A minibinder against a bacterial STAS domain-containing protein

The surface that this minibinder covered on its target, a bacterial STAS domain-containing protein, was mostly helical: a patch of leucines and tyrosines, interspersed with glutamines and bordered by loops. Every structure and every verdict on binding given here came from computation, and none was measured in an experiment.

Target sequence: MPTIFCVLGKQGSTMSIDTLALGSEISIRNIQPLYQKLLELLHRVDELILDAGELHKVDTAGAQLLYLFALSCDKRGLKLSWQQAQPAFIAQLTRLGIRIPTLDSDFEKETLNEDNPRS

Starting binder, 79 residues: GWAKVTVNGRKQLVLSEFVPFFLRQKPEGATVDIEPVDDPEAYVYARPDDDPDVRRAAIILSRLANGEPSPDLFADDDQ

Backbone model:
Amino acid sequence: MPTIFCVLGKQGSTMSIDTLALGSEISIRNIQPLYQKLLELLHRVDELILDAGELHKVDTAGAQLLYLFALSCDKRGLKLSWQQAQPAFIAQLTRLGIRIPTLDSDFEKETLNEDNPRS
Amino acid sequence: GWAKVTVNGRKQLVLSEFVPFFLRQKPEGATVDIEPVDDPEAYVYARPDDDPDVRRAAIILSRLANGEPSPDLFADDDQ
Repeated sequence: MPTIFCVLGKQGSTMSIDTLALGSEISIRNIQPLYQKLLELLHRVDELILDAGELHKVDTAGAQLLYLFALSCDKRGLKLSWQQAQPAFIAQLTRLGIRIPTLDSDFEKETLNEDNPRS
Repeated sequence: GWAKVTVNGRKQLVLSEFVPFFLRQKPEGATVDIEPVDDPEAYVYARPDDDPDVRRAAIILSRLANGEPSPDLFADDDQ
């Protein structure tokens, strides 16, 4: 039973959680290593936090990667959340018309708009 | 569905549902070509002259969209 160490006899209640820093740019030029890392985590953890604190540039390919990855997490029951998402990154997603469900859930955008009806 | 969108020579694979948003952002006077893509992997196989970054992105995004990603996408053809 080579996997008993991984379970430690406390299975069912044990959750794996990890955090992945997305770096400063996600684009068609560097999408492959991020994809490979995301796939590894998709199979390894029960919850993943994407740290977008340094992320300020995303092109269409990168935005679609994150969108499709979020859908894969939902399909597999992996809990996906975000931290430190920067305004520039959010603005790029909005310009591209790409809405990442887990990212919208992290911020109540409707509440912010009501507090400031005319930015 | 998918489309390959080329704007001033820069190619991107775009989910069909996002194409209208992508087109609204193109620069005025840009050369634009839109090519419907039914199967991105078959499409990139038929066009070996396309930019390698575009080809890799098409395969990656297609595999994610199908819900069965393979981390060894690019290991199958090691000359």

In the starting model, the binder's third helix laid A57, I60, L61, L64 and A65 across a stretch of target that included I28, Y35, L65 and L68. Its second strand made backbone hydrogen bonds to target Q64 through L13 and L15. Its first helix set F18 against target Q64, Y67 and I98, and reached target R95, L96 and G97 through F21 and Q25. Each variant was made from the best design so far and compared with it.

1. L13T replaced a leucine in the binder's second strand whose backbone was hydrogen-bonded to target Q64. Set against the starting design, this variant was predicted to be a far weaker binder. It could not be placed on the target with confidence, so there were no new contacts to read. Threonine has the same backbone groups as leucine, and the old hydrogen bond alone did not explain the loss. Perhaps the leucine side chain helped hold the strand in position. L13 was kept.

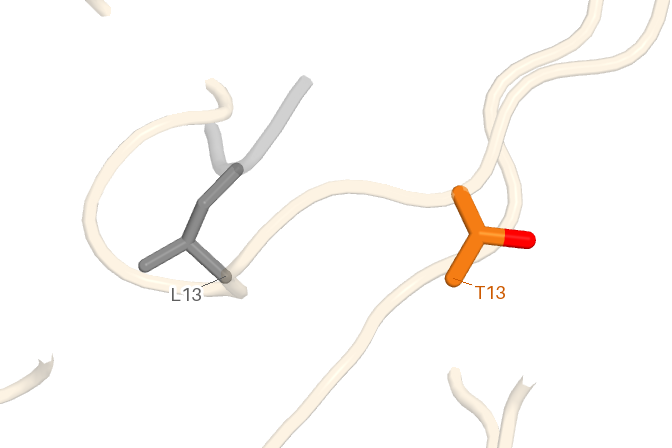
L13T, with the variant laid onto the earlier design's pose, the old side chain in gray and the new one in orange; target residues, blue in these close-ups, are too distant to be drawn here. The close-ups each come from a single predicted structure, whose polar contacts are dashed; the description keeps to bonds found in a majority of the models.

2. Q25L changed a first-helix glutamine that hydrogen-bonded to the backbone of target R95 and lay against R95 and L96. The replacement severely compromised predicted affinity, and again no reliable placement emerged. Leucine is similar in size but has no side-chain amide, so the likely cost was the hydrogen bond, which may have secured this edge of the starting interface. The starting design remained the best so far.

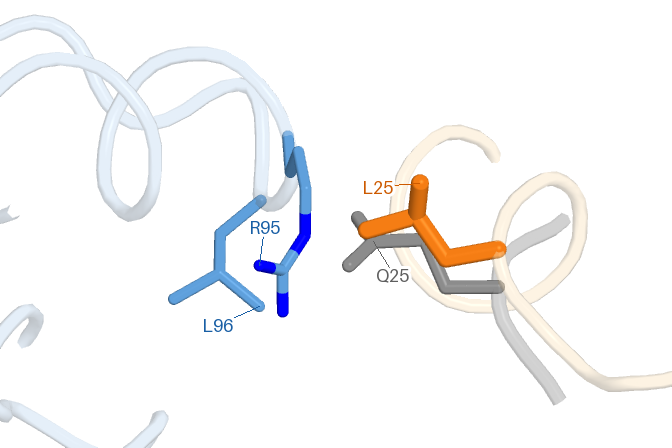
Q25L, shown with target R95 and L96.

3. F21G removed a first-helix ring that rested on target L96 and G97. This form of the binder was predicted to grip the target more tightly, and it became the best design so far. G21 only grazed target R95 and L96. Elsewhere, binder L15 gained packing against target Q64, while binder Q25 lost its packing with L96 and binder I60 its packing with I31. Glycine is usually unfavorable in a helix, so the gain suggested that the ring had crowded this edge of the target and that the binder settled better without it.

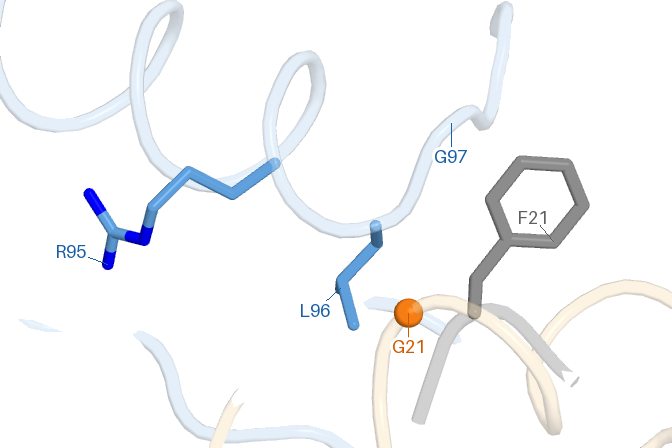
F21G, shown with target R95, L96 and G97.

4. V54F enlarged a third-helix valine that just brushed target I28. Compared with the F21G design, the variant was a far stronger binder in the prediction, and both replacements were carried forward. Yet F54 also did no more than brush I28. Binder F18 picked up target G97, and binder L15 gave up its packing on Q64. These small shifts did not account for so large a gain. The ring may have improved the binder's own packing and steadied the third helix.

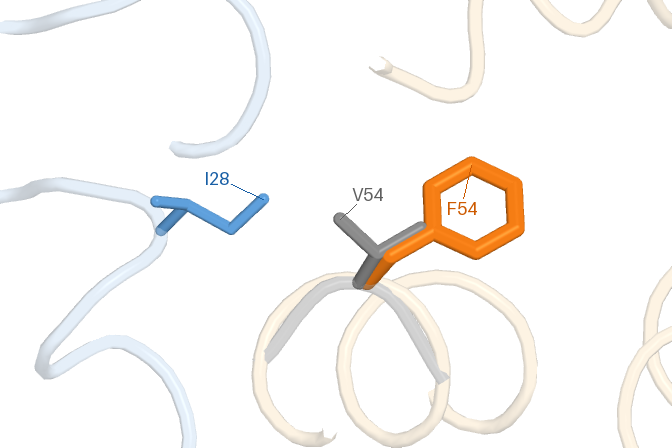
V54F, shown with target I28.

5. P71E put a glutamate in place of a binder loop proline that had no lasting contact with the target. Predicted affinity was essentially spared. E71 found no steady partner either, and binder A57 lost its packing on target I28 at no evident cost. The position seemed too peripheral for added charge or flexibility to matter, and the replacement was not carried forward.

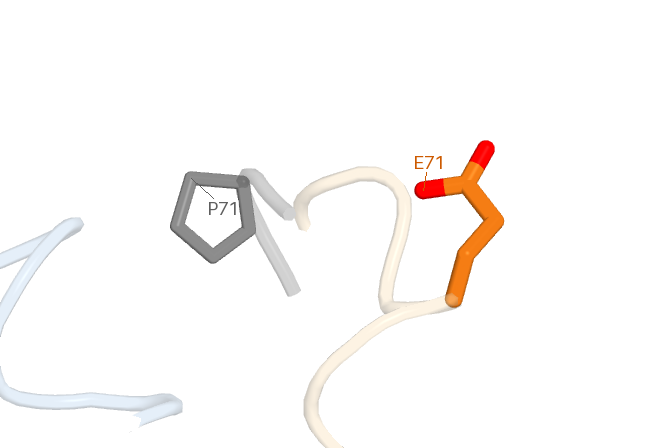
P71E, with the old binder laid onto the new pose and no target residue near enough to draw.

6. K26Y exchanged a binder loop lysine, which made no steady contact with the target, for tyrosine. The modelled grip was about as tight as before. Y26 did not engage the target, and packing lapsed between binder F18 and target G97, binder Q25 and target R95, and binder A57 and target I28. Those contacts were probably marginal in this design. The best design so far kept its lysine.

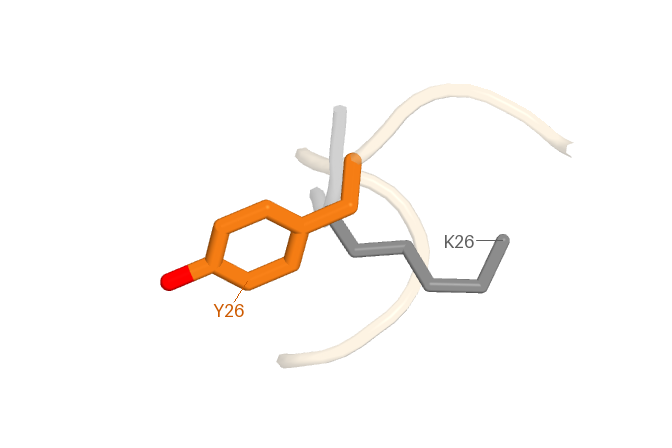
K26Y, with the old binder laid onto the new pose and no target residue within drawing range.

7. F54G stripped away the newly installed phenylalanine, which touched target I28 only lightly. Against the best design so far, this variant was computed to be a much weaker binder. G54 still grazed I28, so the contacts again offered no explanation. Phenylalanine had now outperformed both valine and glycine, which fitted the idea that bulk here supported the binder's fold. Glycine may also have loosened the helix. F54 stayed.

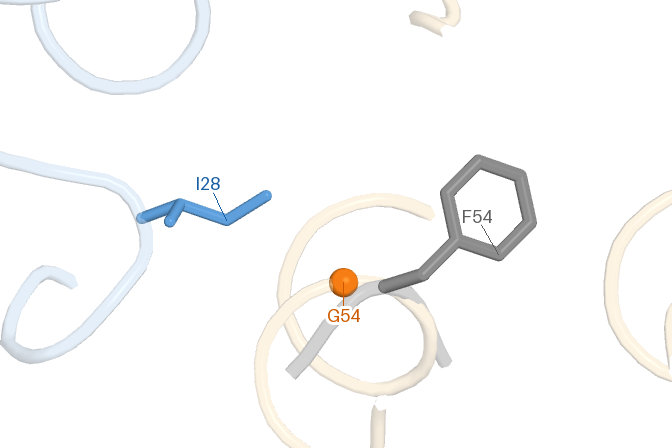
F54G, shown with target I28.

8. L61K introduced a charge at a third-helix leucine that sat against target Q64, L65 and L68. The replacement sharply reduced predicted affinity and was set aside. K61 held on to L68 alone, and binder F18 lost its contact with target G97. Lysine's aliphatic stem can cover some nonpolar surface, but its charged tip is costly to bury, and it probably could not fill the space beside the target's leucines as the branched side chain had.

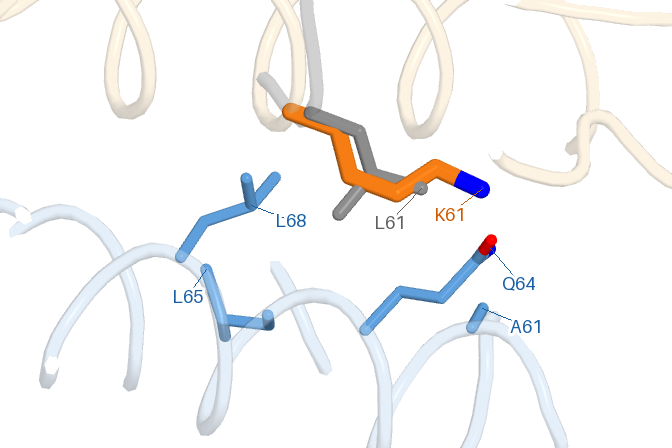
L61K, shown with target A61, Q64, L65 and L68.

9. F18W enlarged the first-helix ring that lay among target Q64, Y67, G97 and I98. This form was expected to grip the target less tightly, so F18 was retained. W18 kept Q64, Y67 and I98 and reached target A63, but no longer packed against G97. Binder L15 traded target L68 for Q64, and binder Q25 lost its packing on R95. The indole apparently fitted only by disturbing its neighbors, which would have outweighed the new surface it reached.

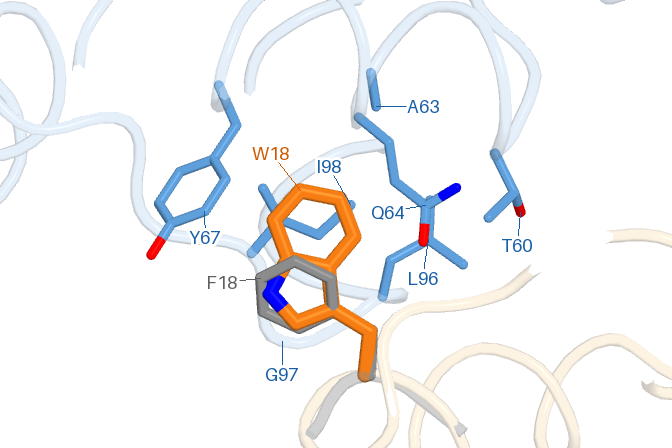
F18W, shown with target T60, A63, Q64, Y67, L96, G97 and I98.

10. F18N replaced the same ring, with its contacts to target Q64, Y67, G97 and I98, by a small amide. The variant was predicted to bind far more weakly than the best design so far. N18 reached only I98, and was presumably too short and too polar to cover the site. Taken with the tryptophan result, this pointed to a preference for a nonpolar ring of about phenylalanine's size, and F18 was kept.

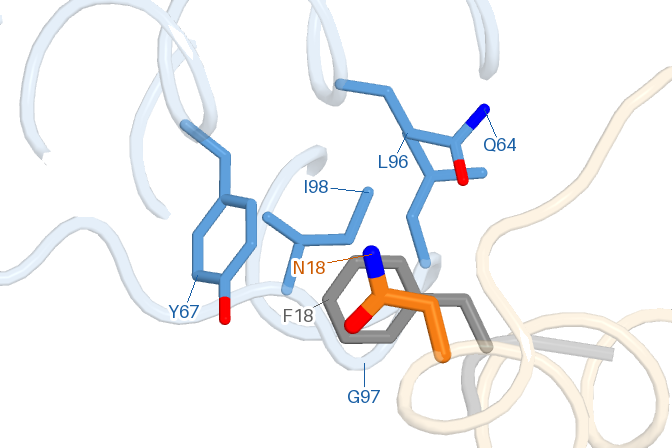
F18N, shown with target Q64, Y67, L96, G97 and I98.

11. L64N altered a third-helix leucine nestled against target Y35, L65 and L68. Computed affinity fell steeply, and the leucine was retained. N64 made no stable contact with the target, and the binder adopted a different pose. The likely reading was that L64 served as a hydrophobic anchor, helping to fix how the whole helix lay, and that a polar amide could not do that job.

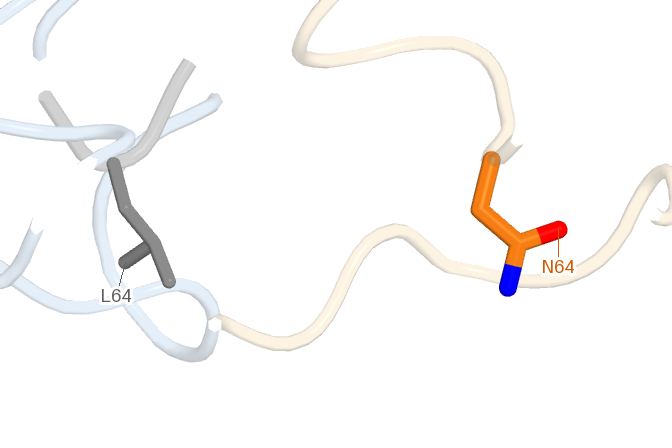
L64N, with the old binder laid onto the new pose and no target residue close enough to draw.

12. R63V shortened a third-helix arginine that only skimmed target Y35. In the prediction, this form held the target about as tightly as the best design so far. V63 skimmed Y35 in the same way. Neither the arginine's length nor its charge appeared to contribute much, even though it was next in sequence to binder L64. The replacement was not adopted.

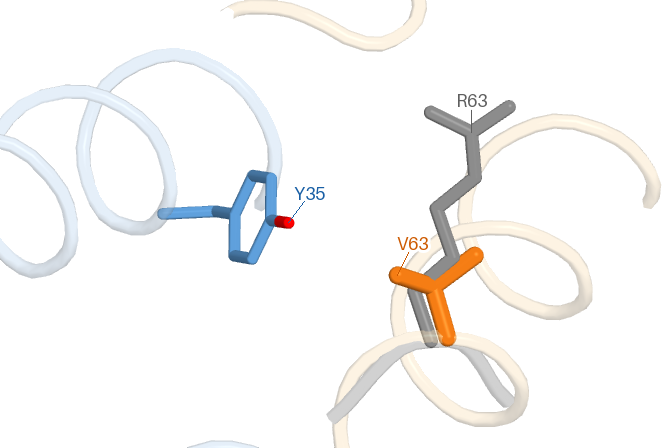
R63V, shown with target Y35.

13. R24A trimmed a first-helix arginine that had no persistent contact with the target. The variant was modelled as a roughly equivalent binder. A24 likewise made no steady contact. Alanine suits a helix and there was no interaction with the target to lose, which probably explained the indifference. The best design so far was unchanged.

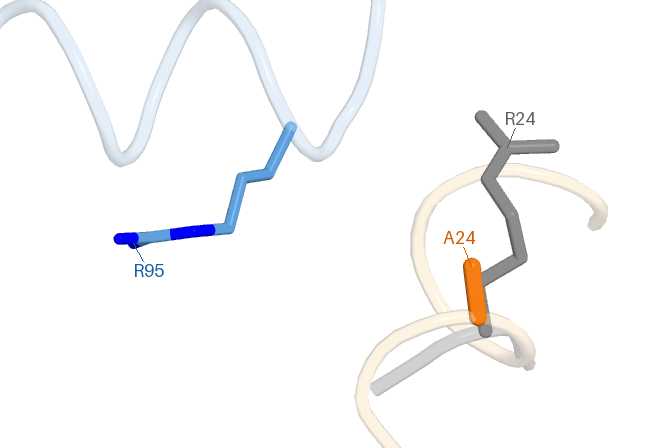
R24A, shown with target R95.

14. E17V replaced a first-helix glutamate that hydrogen-bonded to target Y67. The replacement left predicted affinity about where it was. The hydrogen bond was gone, and V17 made no steady contact in its place. An exposed hydrogen bond often yields little because water can satisfy both partners, and that may have been so here. E17 remained.

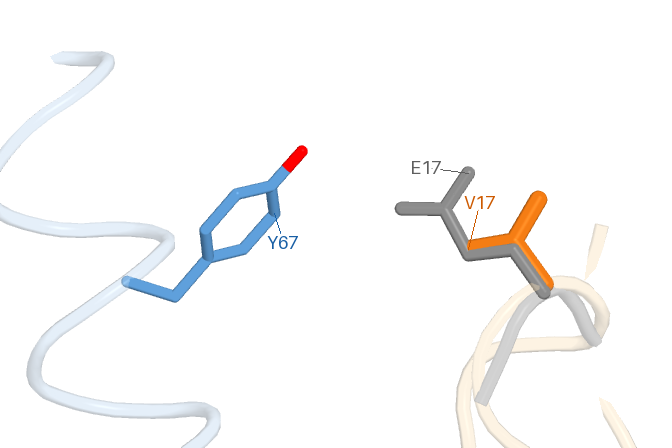
E17V, shown with target Y67.

15. R56D reversed the charge of a third-helix arginine that both hydrogen-bonded to target Q32 and lay against it. The predicted grip was about as tight as before, although D56 scarcely reached Q32. Glutamine is uncharged, so no salt bridge with it was at stake, and this polar contact was probably worth little. The arginine was kept.

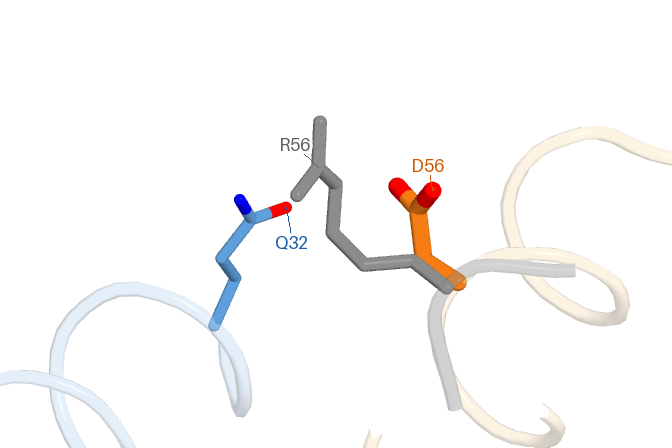
R56D, shown with target Q32.

16. I60W placed a tryptophan where a third-helix isoleucine, in the best design so far, met target I31, Q32 and Y35. The variant was predicted to be a far weaker binder and was not kept. W60 touched the same residues, and binder S70 gained packing on target Y35, so lost contacts were not the explanation. More likely the indole was too bulky for the space and kept the helix from seating well.

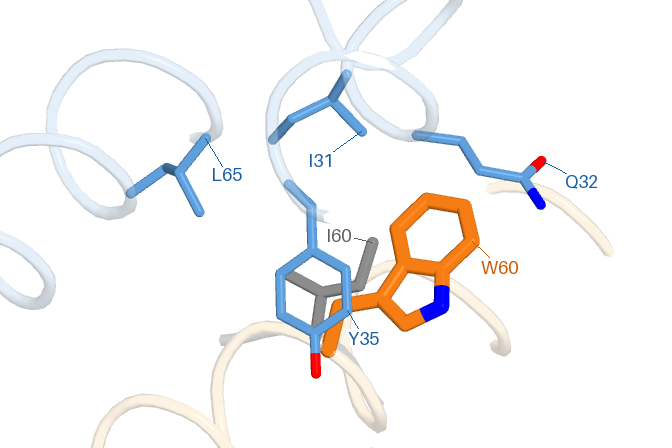
I60W, shown with target I31, Q32, Y35 and L65.

The best design overall carried F21G and V54F. It was predicted to bind far more strongly than the starting design, and its interface was modelled with confidence.

Final sequence: GWAKVTVNGRKQLVLSEFVPGFLRQKPEGATVDIEPVDDPEAYVYARPDDDPDFRRAAIILSRLANGEPSPDLFADDDQ

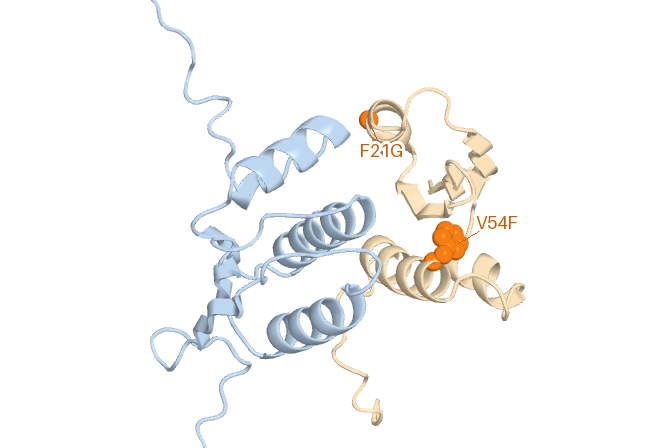
The whole final complex, with the target in pale blue, the binder in pale orange and the changed positions, F21G and V54F, marked by orange spheres.

The predictions favored a binder that met this target with well-fitted nonpolar side chains. On the third helix, that meant leucines at binder positions 61 and 64 over target L65 and L68, and the modest bulk of isoleucine at 60 beside target I31, Q32 and Y35. On the first helix, it meant phenylalanine at 18 against target Q64, Y67, G97 and I98. The second strand added backbone hydrogen bonds to target Q64 through binder L13 and L15. Leucine at 13 and glutamine at 25 were each strongly preferred to the one alternative tried in the starting design, although the Q25 hydrogen bond was absent from the final model. The predictions also favored glycine over phenylalanine at binder position 21 and phenylalanine at 54, even though both barely reached the target.

Binder positions 17, 24, 26, 56, 63 and 71 each tolerated the replacement tried, even where it cost a hydrogen bond. The changes to avoid, by these predictions, were charge or polarity at 18, 61 and 64, tryptophan at 18 or 60, and loss of bulk at 54.